The target is a CBS domain-containing protein from Magnetospirillum, and its sequence, which may be one domain of the protein, is: MTVRSVLDAKTKGTGEVVSIRPDALVTEAAQLLARHRIGAVPVIEAGHLVGILSERDIVRALAHSPESLGKTRVRALMTPEVFVARETDALDAVLELMSTKRIRHLPVVDRDGVVIGIVTLGDVAWARERELES

The binding site is mostly helical and mixes nonpolar patches with charged side chains. A 65-residue minibinder meets it with two helices, starting from this sequence: MTLMEILKELRDENLEKLRILNEVDKKTSSKEVKEIIKDIVKVANSALEWIYEPMEEYIKEQANR

Predicted structure:
Amino acid sequence: MTVRSVLDAKTKGTGEVVSIRPDALVTEAAQLLARHRIGAVPVIEAGHLVGILSERDIVRALAHSPESLGKTRVRALMTPEVFVARETDALDAVLELMSTKRIRHLPVVDRDGVVIGIVTLGDVAWARERELES
Amino acid sequence: MTLMEILKELRDENLEKLRILNEVDKKTSSKEVKEIIKDIVKVANSALEWIYEPMEEYIKEQANR
Repeated sequence: MTVRSVLDAKTKGTGEVVSIRPDALVTEAAQLLARHRIGAVPVIEAGHLVGILSERDIVRALAHSPESLGKTRVRALMTPEVFVARETDALDAVLELMSTKRIRHLPVVDRDGVVIGIVTLGDVAWARERELES
Repeated sequence: MTLMEILKELRDENLEKLRILNEVDKKTSSKEVKEIIKDIVKVANSALEWIYEPMEEYIKEQANR
């Protein structure tokens, strides 16, 4: 079973990748995460993946420097060196990577490097568990 | 790592995030910061409901076998 199967289960019927620009405000990012009920969003600039911003990044910023957050841009908090998955990656390999690197959200790219989705540790763990059951 | 071990880590992380959000909310007077907190609390609570209830029920059903 591969990452593609997890993506197909998540994106059926909706299709589009939620993303944000690095110049957006963190307030906009928080609203976007809440509206879509997601924990992270890929940061894309001119069609290129430049980072990932998670609710964990925002919580850390709130814990450290809350007063400046209303003026803070996404690029200031995002993780710019992003591990990615490919749609053909095996779930066991992705689960191992996410567990050992403590990655909770992993952008998925196609063969052209275009972001086609995002998977979570929970998504991958759940899909593997369901595979073993059957 | 088992599904139960993963769920426990994710649950503990979300509970810690909610604790931090509550503490910052008590200390800030910034309306903008409070709106950010409100949004992220919604995300964290949604994750607990989505991750925990159906997966815990699944695990309980397997344990009853």

Every structure and outcome here is computed, and no binding has been measured. Each step alters the best design so far, initially the starting one, and is compared with it.

## Step 1: positions 33, 40 and 55

Q: Do phenylalanine in place of Val33, tryptophan in place of Ile40 and phenylalanine in place of Met55 make a better or worse binder?

A: A far worse one, by prediction. The original residues rest on the target's Pro66, its Ala30, Glu55 and Ile58, and its Trp126, respectively. The variant has no reliable modelled placement. Crowding is plausible, but no single change can be blamed.

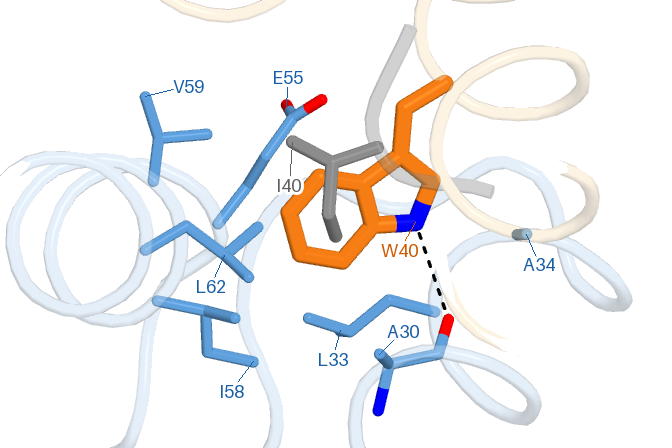
Tryptophan in place of Ile40 near the target's Ala30, Glu55 and Ile58, with the old side chain gray, the new one orange and target residues blue. The close-ups each come from a single predicted structure, whose polar contacts are dashed; the text counts only contacts that most of the models share.

## Step 2: position 58

Q: Does the binder gain or lose affinity with histidine in place of Tyr58?

A: Neither; predicted affinity holds. Tyrosine lies against the target's Trp126, Glu129 and Glu133. Histidine keeps Trp126 and hydrogen-bonds to Glu133, perhaps offsetting its smaller surface and a lost salt bridge between binder Glu13 and target Arg102.

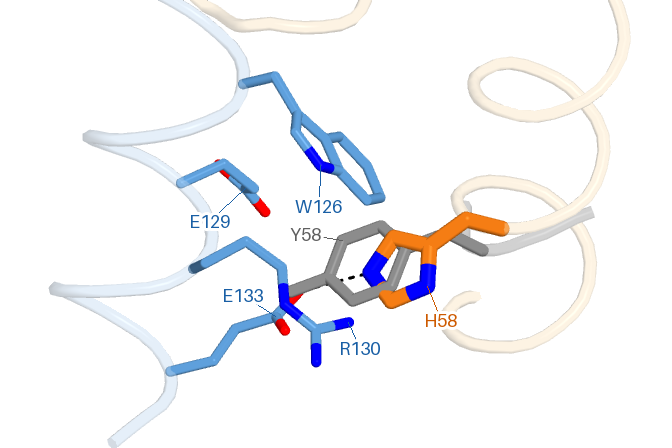
Histidine in place of Tyr58, with the target's Trp126, Glu129 and Glu133.

## Step 3: positions 36, 39 and 58

Q: How do leucine in place of both Ile36 and Asp39, plus histidine in place of Tyr58, look for binding?

A: Unremarkable, with predicted binding similar. Leu36 trades the target's Thr27 for Ile58, keeping Leu62 and Leu69. Leu39 covers the target's Ala30, Gln31 and Ala34 as aspartate does, so charge seems dispensable there. His58 behaves as before.

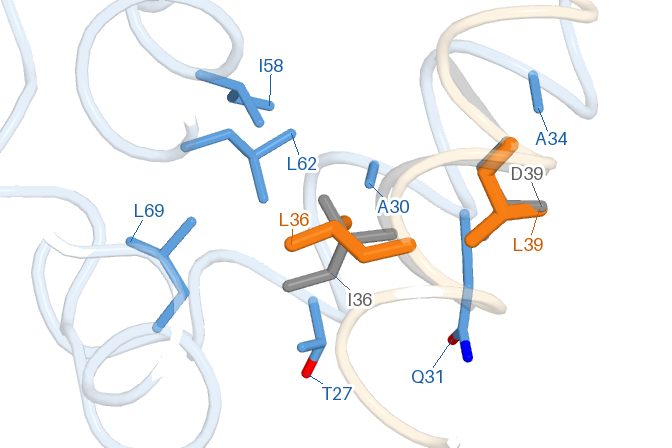
Leucine in place of Ile36 and Asp39, near the target's Ala30, Ala34, Leu62 and Leu69.

## Step 4: position 10

Q: Where does isoleucine in place of Leu10 belong: stronger binder, weaker binder or no change?

A: No change is predicted. Leucine contacts the target's Arg104 and Leu121, whereas isoleucine only grazes Gly122. Binder Trp50 picks up the target's Gly122 and Asp123, which may compensate.

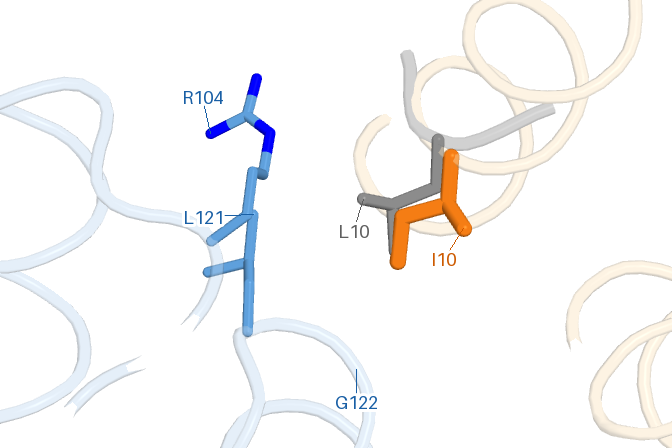
Isoleucine in place of Leu10, with the target's Arg104, Leu121 and Gly122.

## Step 5: position 43

Q: With glutamate in place of Val43, is the complex more or less stable?

A: Less stable, in the model. Valine nestles against the target's Leu33, Ala34 and Glu55. Glutamate leaves them for a salt bridge with target Arg37, which probably cannot repay the lost nonpolar packing.

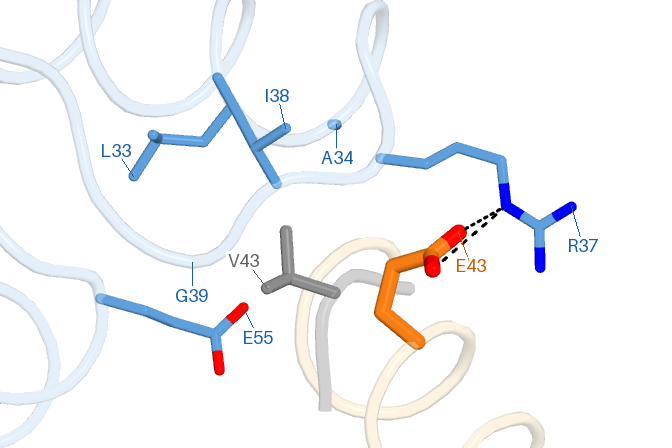
Glutamate in place of Val43, with the target's Leu33, Ala34, Arg37 and Glu55.

## Step 6: position 20

Q: Does tyrosine in place of Ile20 make a better or worse binder?

A: Neither; the predictions are comparable. Both side chains cover the target's Val59 and Ala63, so a ring apparently fits. Binder Leu21 and Val24 lose contacts, while binder Glu61 gains a salt bridge to target Arg130.

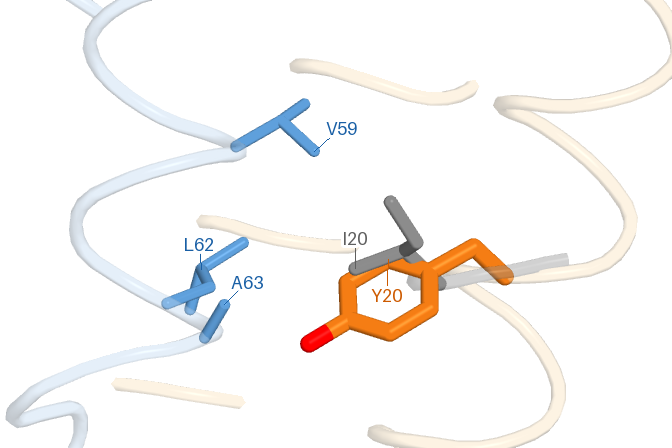
Tyrosine in place of Ile20, with the target's Val59, Leu62 and Ala63.

## Step 7: positions 21, 40 and 42

Q: Is affinity gained or lost with isoleucine in place of Leu21, threonine in place of Ile40 and glutamate in place of Lys42?

A: Predicted affinity is lost. Positions 21 and 42 keep the target's Val59 and Ala34, respectively, while Thr40 gives up Ala30 and reaches Val59. A small polar residue may suit this largely nonpolar pocket poorly, but the changes are not separated.

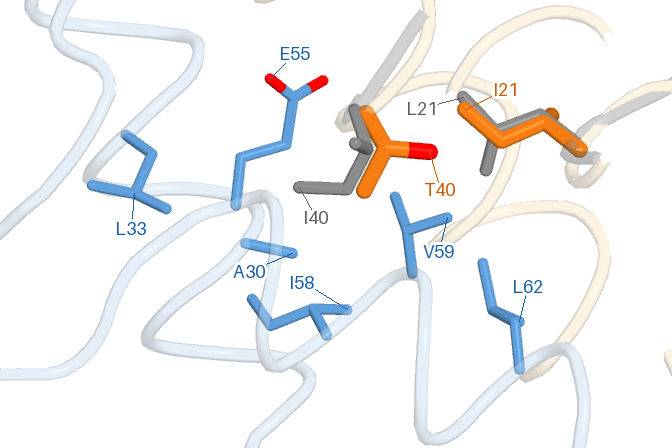
Threonine in place of Ile40 and isoleucine in place of Leu21, near the target's Ala30, Ile58 and Val59.

## Step 8: position 42

Q: How does tryptophan in place of Lys42 look for binding?

A: Much the same, as modelled. Lysine touches the target's Ala34; tryptophan also hydrogen-bonds to that residue's backbone and leans on target Arg37. These additions may be too exposed to matter.

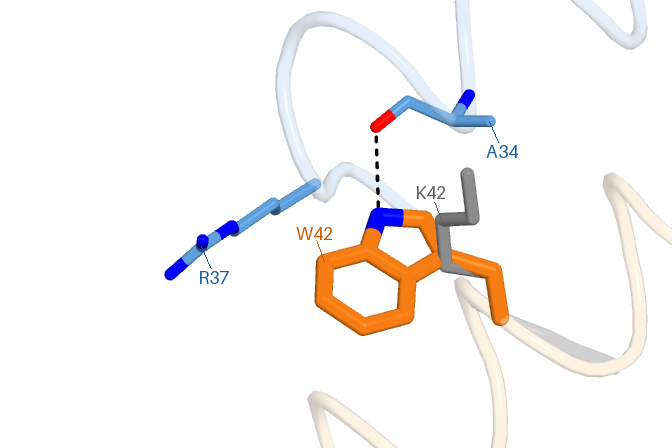
Tryptophan in place of Lys42, with the target's Ala34 and Arg37.

## Step 9: positions 6, 20 and 39

Q: Do threonine in place of Ile6, tryptophan in place of Ile20 and valine in place of Asp39 give a stronger binder, a weaker one or no change?

A: A much weaker one is predicted, with no dependable bound arrangement. Ile6 normally covers the target's Leu121 and Ala125, where threonine would offer less nonpolar surface. Tryptophan might crowd target Val59, and valine, near target Ala30, favors helices poorly. Any of these could contribute.

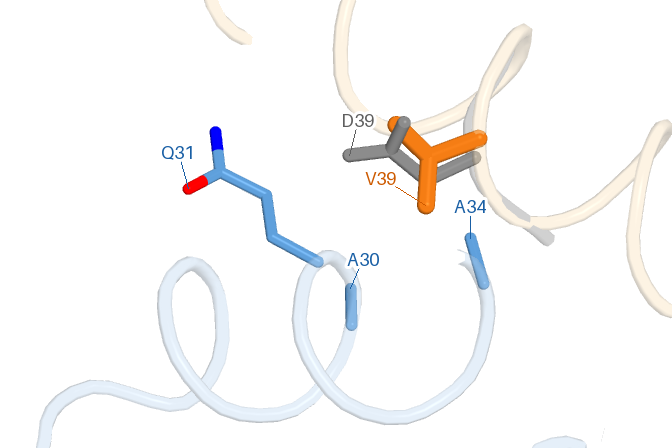
Valine in place of Asp39, with the target's Ala30, Gln31 and Ala34.

## Step 10: position 21

Q: With only isoleucine in place of Leu21, is the complex more or less stable?

A: About equally stable, by prediction. Either isomer contacts the target's Val59. This suggests that the loss in step 7 involves Thr40, Glu42 or the combination.

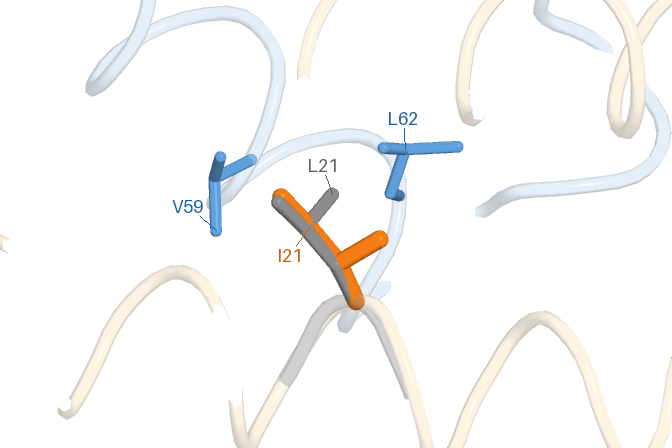
Isoleucine in place of Leu21, with the target's Val59 and Leu62.

## Step 11: positions 20, 32 and 40

Q: Do proline in place of Ile20, leucine in place of Glu32 and aspartate in place of Ile40 make a better or worse binder?

A: A far worse one in the model, which cannot place it with confidence. Glu32 originally touches the target's Gly70. Proline could disrupt the first helix, and Asp40 would bring negative charge near target Glu55, though neither explanation is tested alone.

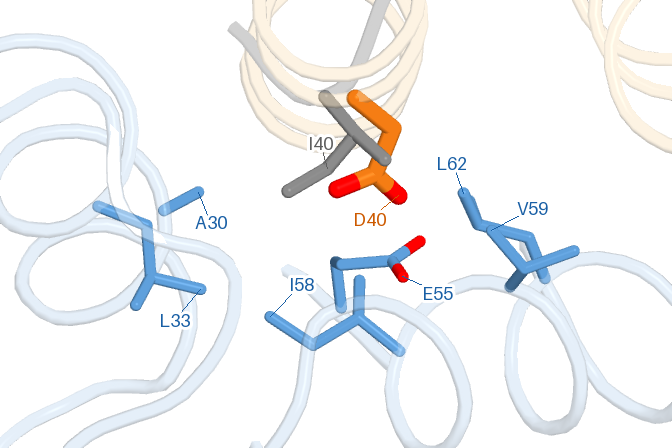
Aspartate in place of Ile40, laid onto the earlier design's pose near the target's Ala30, Glu55 and Ile58.

## Step 12: position 40

Q: Does the binder gain or lose affinity with leucine in place of Ile40?

A: It gains predicted affinity. Leucine keeps isoleucine's partners, the target's Ala30, Glu55 and Ile58. Elsewhere, binder Ala44 gains a backbone hydrogen bond to target Glu55 and binder Trp50 meets target Gly122 and Trp126, although binder Ile37 and Tyr58 lose some packing. Leucine's shape and preference for helices may seat the second helix better. This becomes the best design so far.

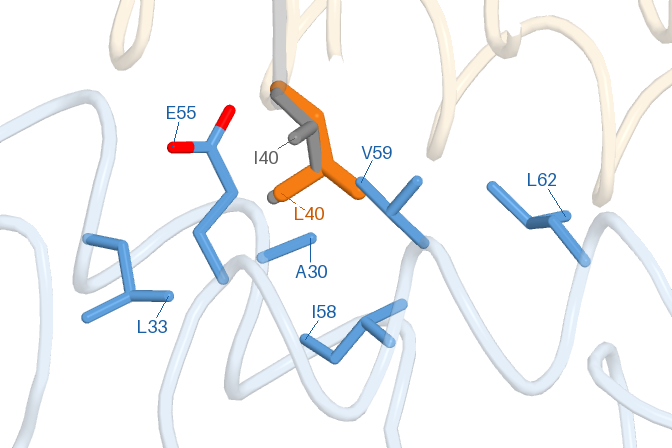
Leucine in place of Ile40, with the target's Ala30, Glu55 and Ile58.

## Step 13: positions 3, 17 and 30

Q: How do phenylalanine in place of Leu3, histidine in place of Lys17 and aspartate in place of Ser30 look?

A: Predicted binding barely moves. Phe3 keeps the target's Ala125, Trp126 and Glu129, and position 30 still just brushes target Glu67. His17 retains packing on the target's Glu55, Arg56 and Val59 without lysine's salt bridge to Glu55, suggesting that bridge is dispensable.

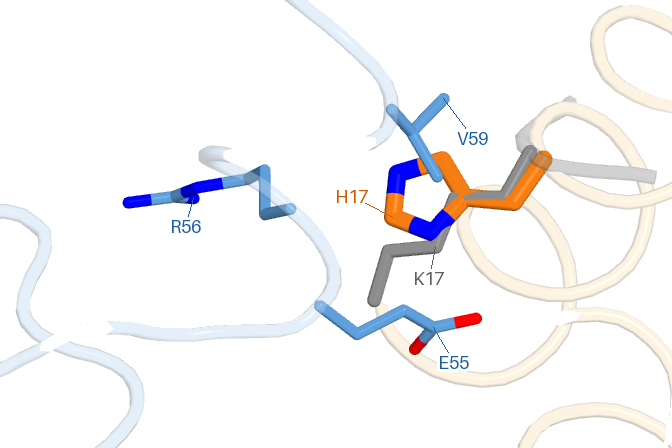
Histidine in place of Lys17, with the target's Glu55, Arg56 and Val59.

## Step 14: position 42

Q: Does isoleucine in place of Lys42 mean a stronger binder, a weaker one or no change?

A: No change is expected. Isoleucine touches the target's Ala34 as lysine does. Since tryptophan is also tolerated, this position seems to demand little.

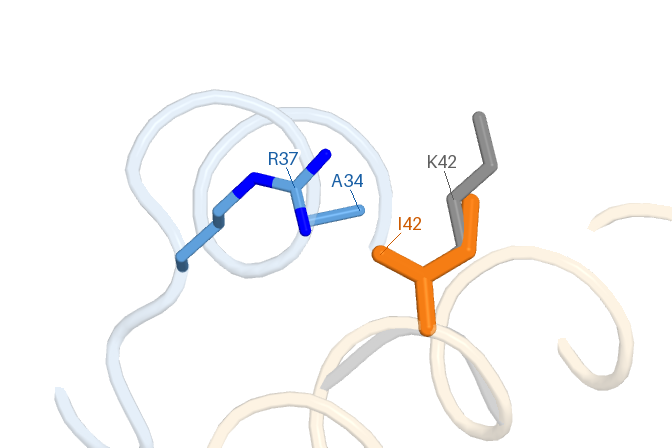
Isoleucine in place of Lys42, with the target's Ala34 and Arg37.

## Step 15: position 37

Q: With tyrosine in place of Ile37, is the complex more or less stable?

A: Far less stable, by prediction. Isoleucine only skims the target's Leu62, and tyrosine makes no lasting contact, so direct contacts explain little. Binder Val24, Leu40 and Trp50 lose target Pro66, Ala30 and Trp126, respectively, hinting that the ring disturbs how the binder's helices sit.

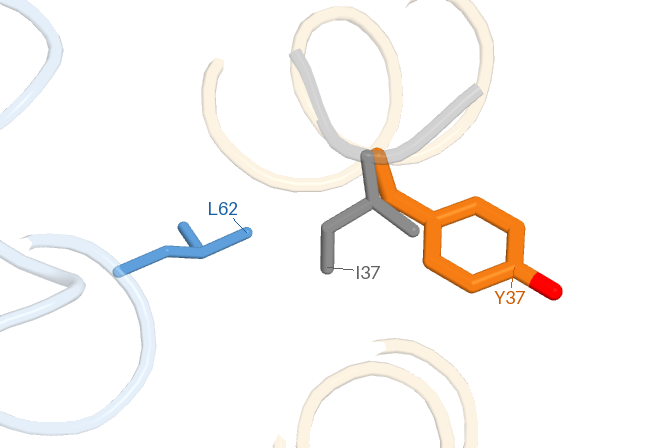
Tyrosine in place of Ile37, with the target's Leu62.

## Step 16: positions 13, 17 and 61

Q: Do aspartate in place of both Glu13 and Glu61, plus tyrosine in place of Lys17, make a better or worse binder?

A: Neither; it is predicted to stay comparable. Asp13 preserves the salt bridge to target Arg104. Tyr17 keeps lysine's packing but drops the bridge to target Glu55. Asp61 withdraws from the like-charged target Glu133, possibly offsetting that loss.

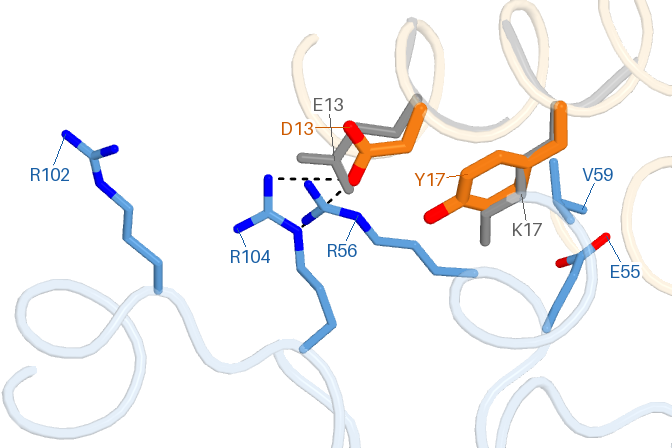
Tyrosine in place of Lys17 and aspartate in place of Glu13, near the target's Glu55, Val59 and Arg104.

## Step 17: positions 17, 36 and 40

Q: Is affinity gained or lost with aspartate in place of Lys17 and methionine in place of both Ile36 and Leu40?

A: Neither, according to the model. Asp17 sits near the like-charged target Glu55 but forms a salt bridge with target Arg56. Met36 adds the target's Leu62, and Met40 adds Leu33 and Val59. Flexible nonpolar chains appear to fit, with no net benefit in this combination.

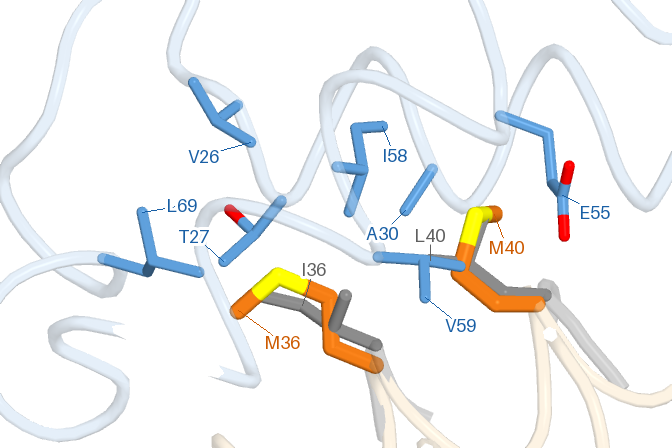
Methionine in place of Leu40 and Ile36, near the target's Thr27, Ala30, Ile58 and Leu69.

## Step 18: positions 3, 22 and 54

Q: How do valine in place of Leu3, serine in place of Asn22 and arginine in place of Pro54 look for binding?

A: Promising: predicted binding improves. Val3 keeps the target's Ala125, Trp126 and Glu129, position 22 stays clear of the target, and Arg54 rests on Trp126 as proline does. Binder Glu57 and Tyr58 now reach that tryptophan too, and Tyr58 meets target Glu129. Removing proline may regularize the second helix, but no change is isolated. All three are carried forward.

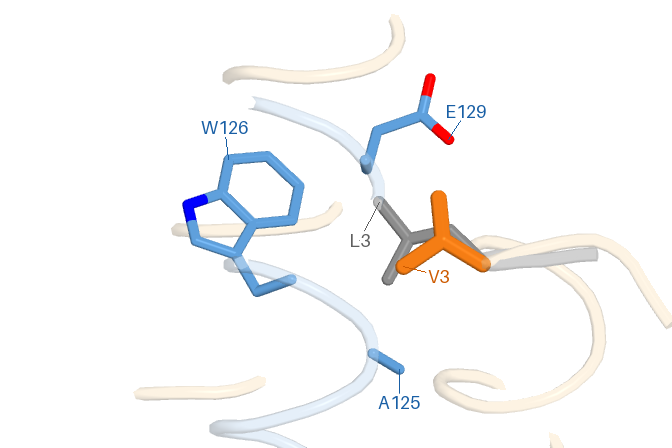
Valine in place of Leu3, with the target's Ala125, Trp126 and Glu129.

## Step 19: positions 3, 33 and 46

Q: Do phenylalanine in place of Val3 and alanine in place of both Val33 and Ser46 give a stronger binder, a weaker one or no change?

A: No change is predicted. Phe3 keeps valine's partners, Ala33 still touches the target's Pro66, and Ala46 settles against target Arg37, which serine only grazes. Position 3 seems to accept nonpolar side chains of varied size.

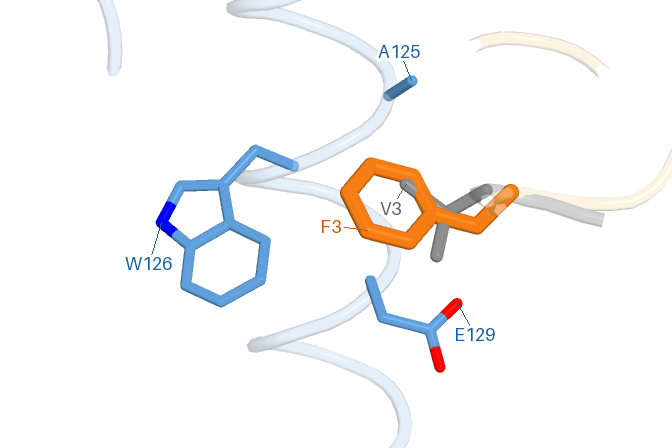
Phenylalanine in place of Val3, with the target's Ala125, Trp126 and Glu129.

## The resulting design

The best design overall comes from step 18 and is predicted to bind far better than the start, with a confidently modelled interface. It carries valine in place of Leu3, serine in place of Asn22, leucine in place of Ile40 and arginine in place of Pro54: MTVMEILKELRDENLEKLRILSEVDKKTSSKEVKEIIKDLVKVANSALEWIYERMEEYIKEQANR

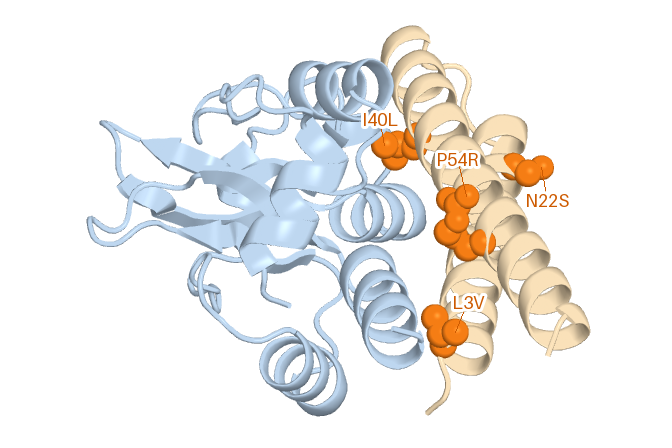
The final complex, with the target pale blue, the binder pale orange and side chains that differ from the start as orange spheres.

## What this target wants

The predictions favor aliphatic side chains at the heart of the second helix: binder Leu40 against the target's Ala30, Glu55 and Ile58, and binder Val43 against its Leu33 and Ala34. They disfavor glutamate at 43 and tyrosine at the nearly contact-free position 37. Every variant with tryptophan, threonine or aspartate at 40 fares worse, though always alongside other changes.

The favored model also lays binder Ile20, Leu21, Val24, Val33 and Ile36 over the target's nonpolar strip of Val59, Leu62, Pro66 and Leu69. Binder Val3 and Ile6 cover target Ala125, while binder Trp50, Arg54, Glu57 and Tyr58 gather around target Trp126, on a helix free of proline at 54. Acidic binder residues 9 and 13 pair with target Arg104, and 57 and 61 with target Arg130.

Binder positions 3, 17 and 42 tolerate considerable variety. Extra contacts or a new salt bridge do not by themselves improve the predictions, which appear to favor well-fitted nonpolar packing on undisturbed helices.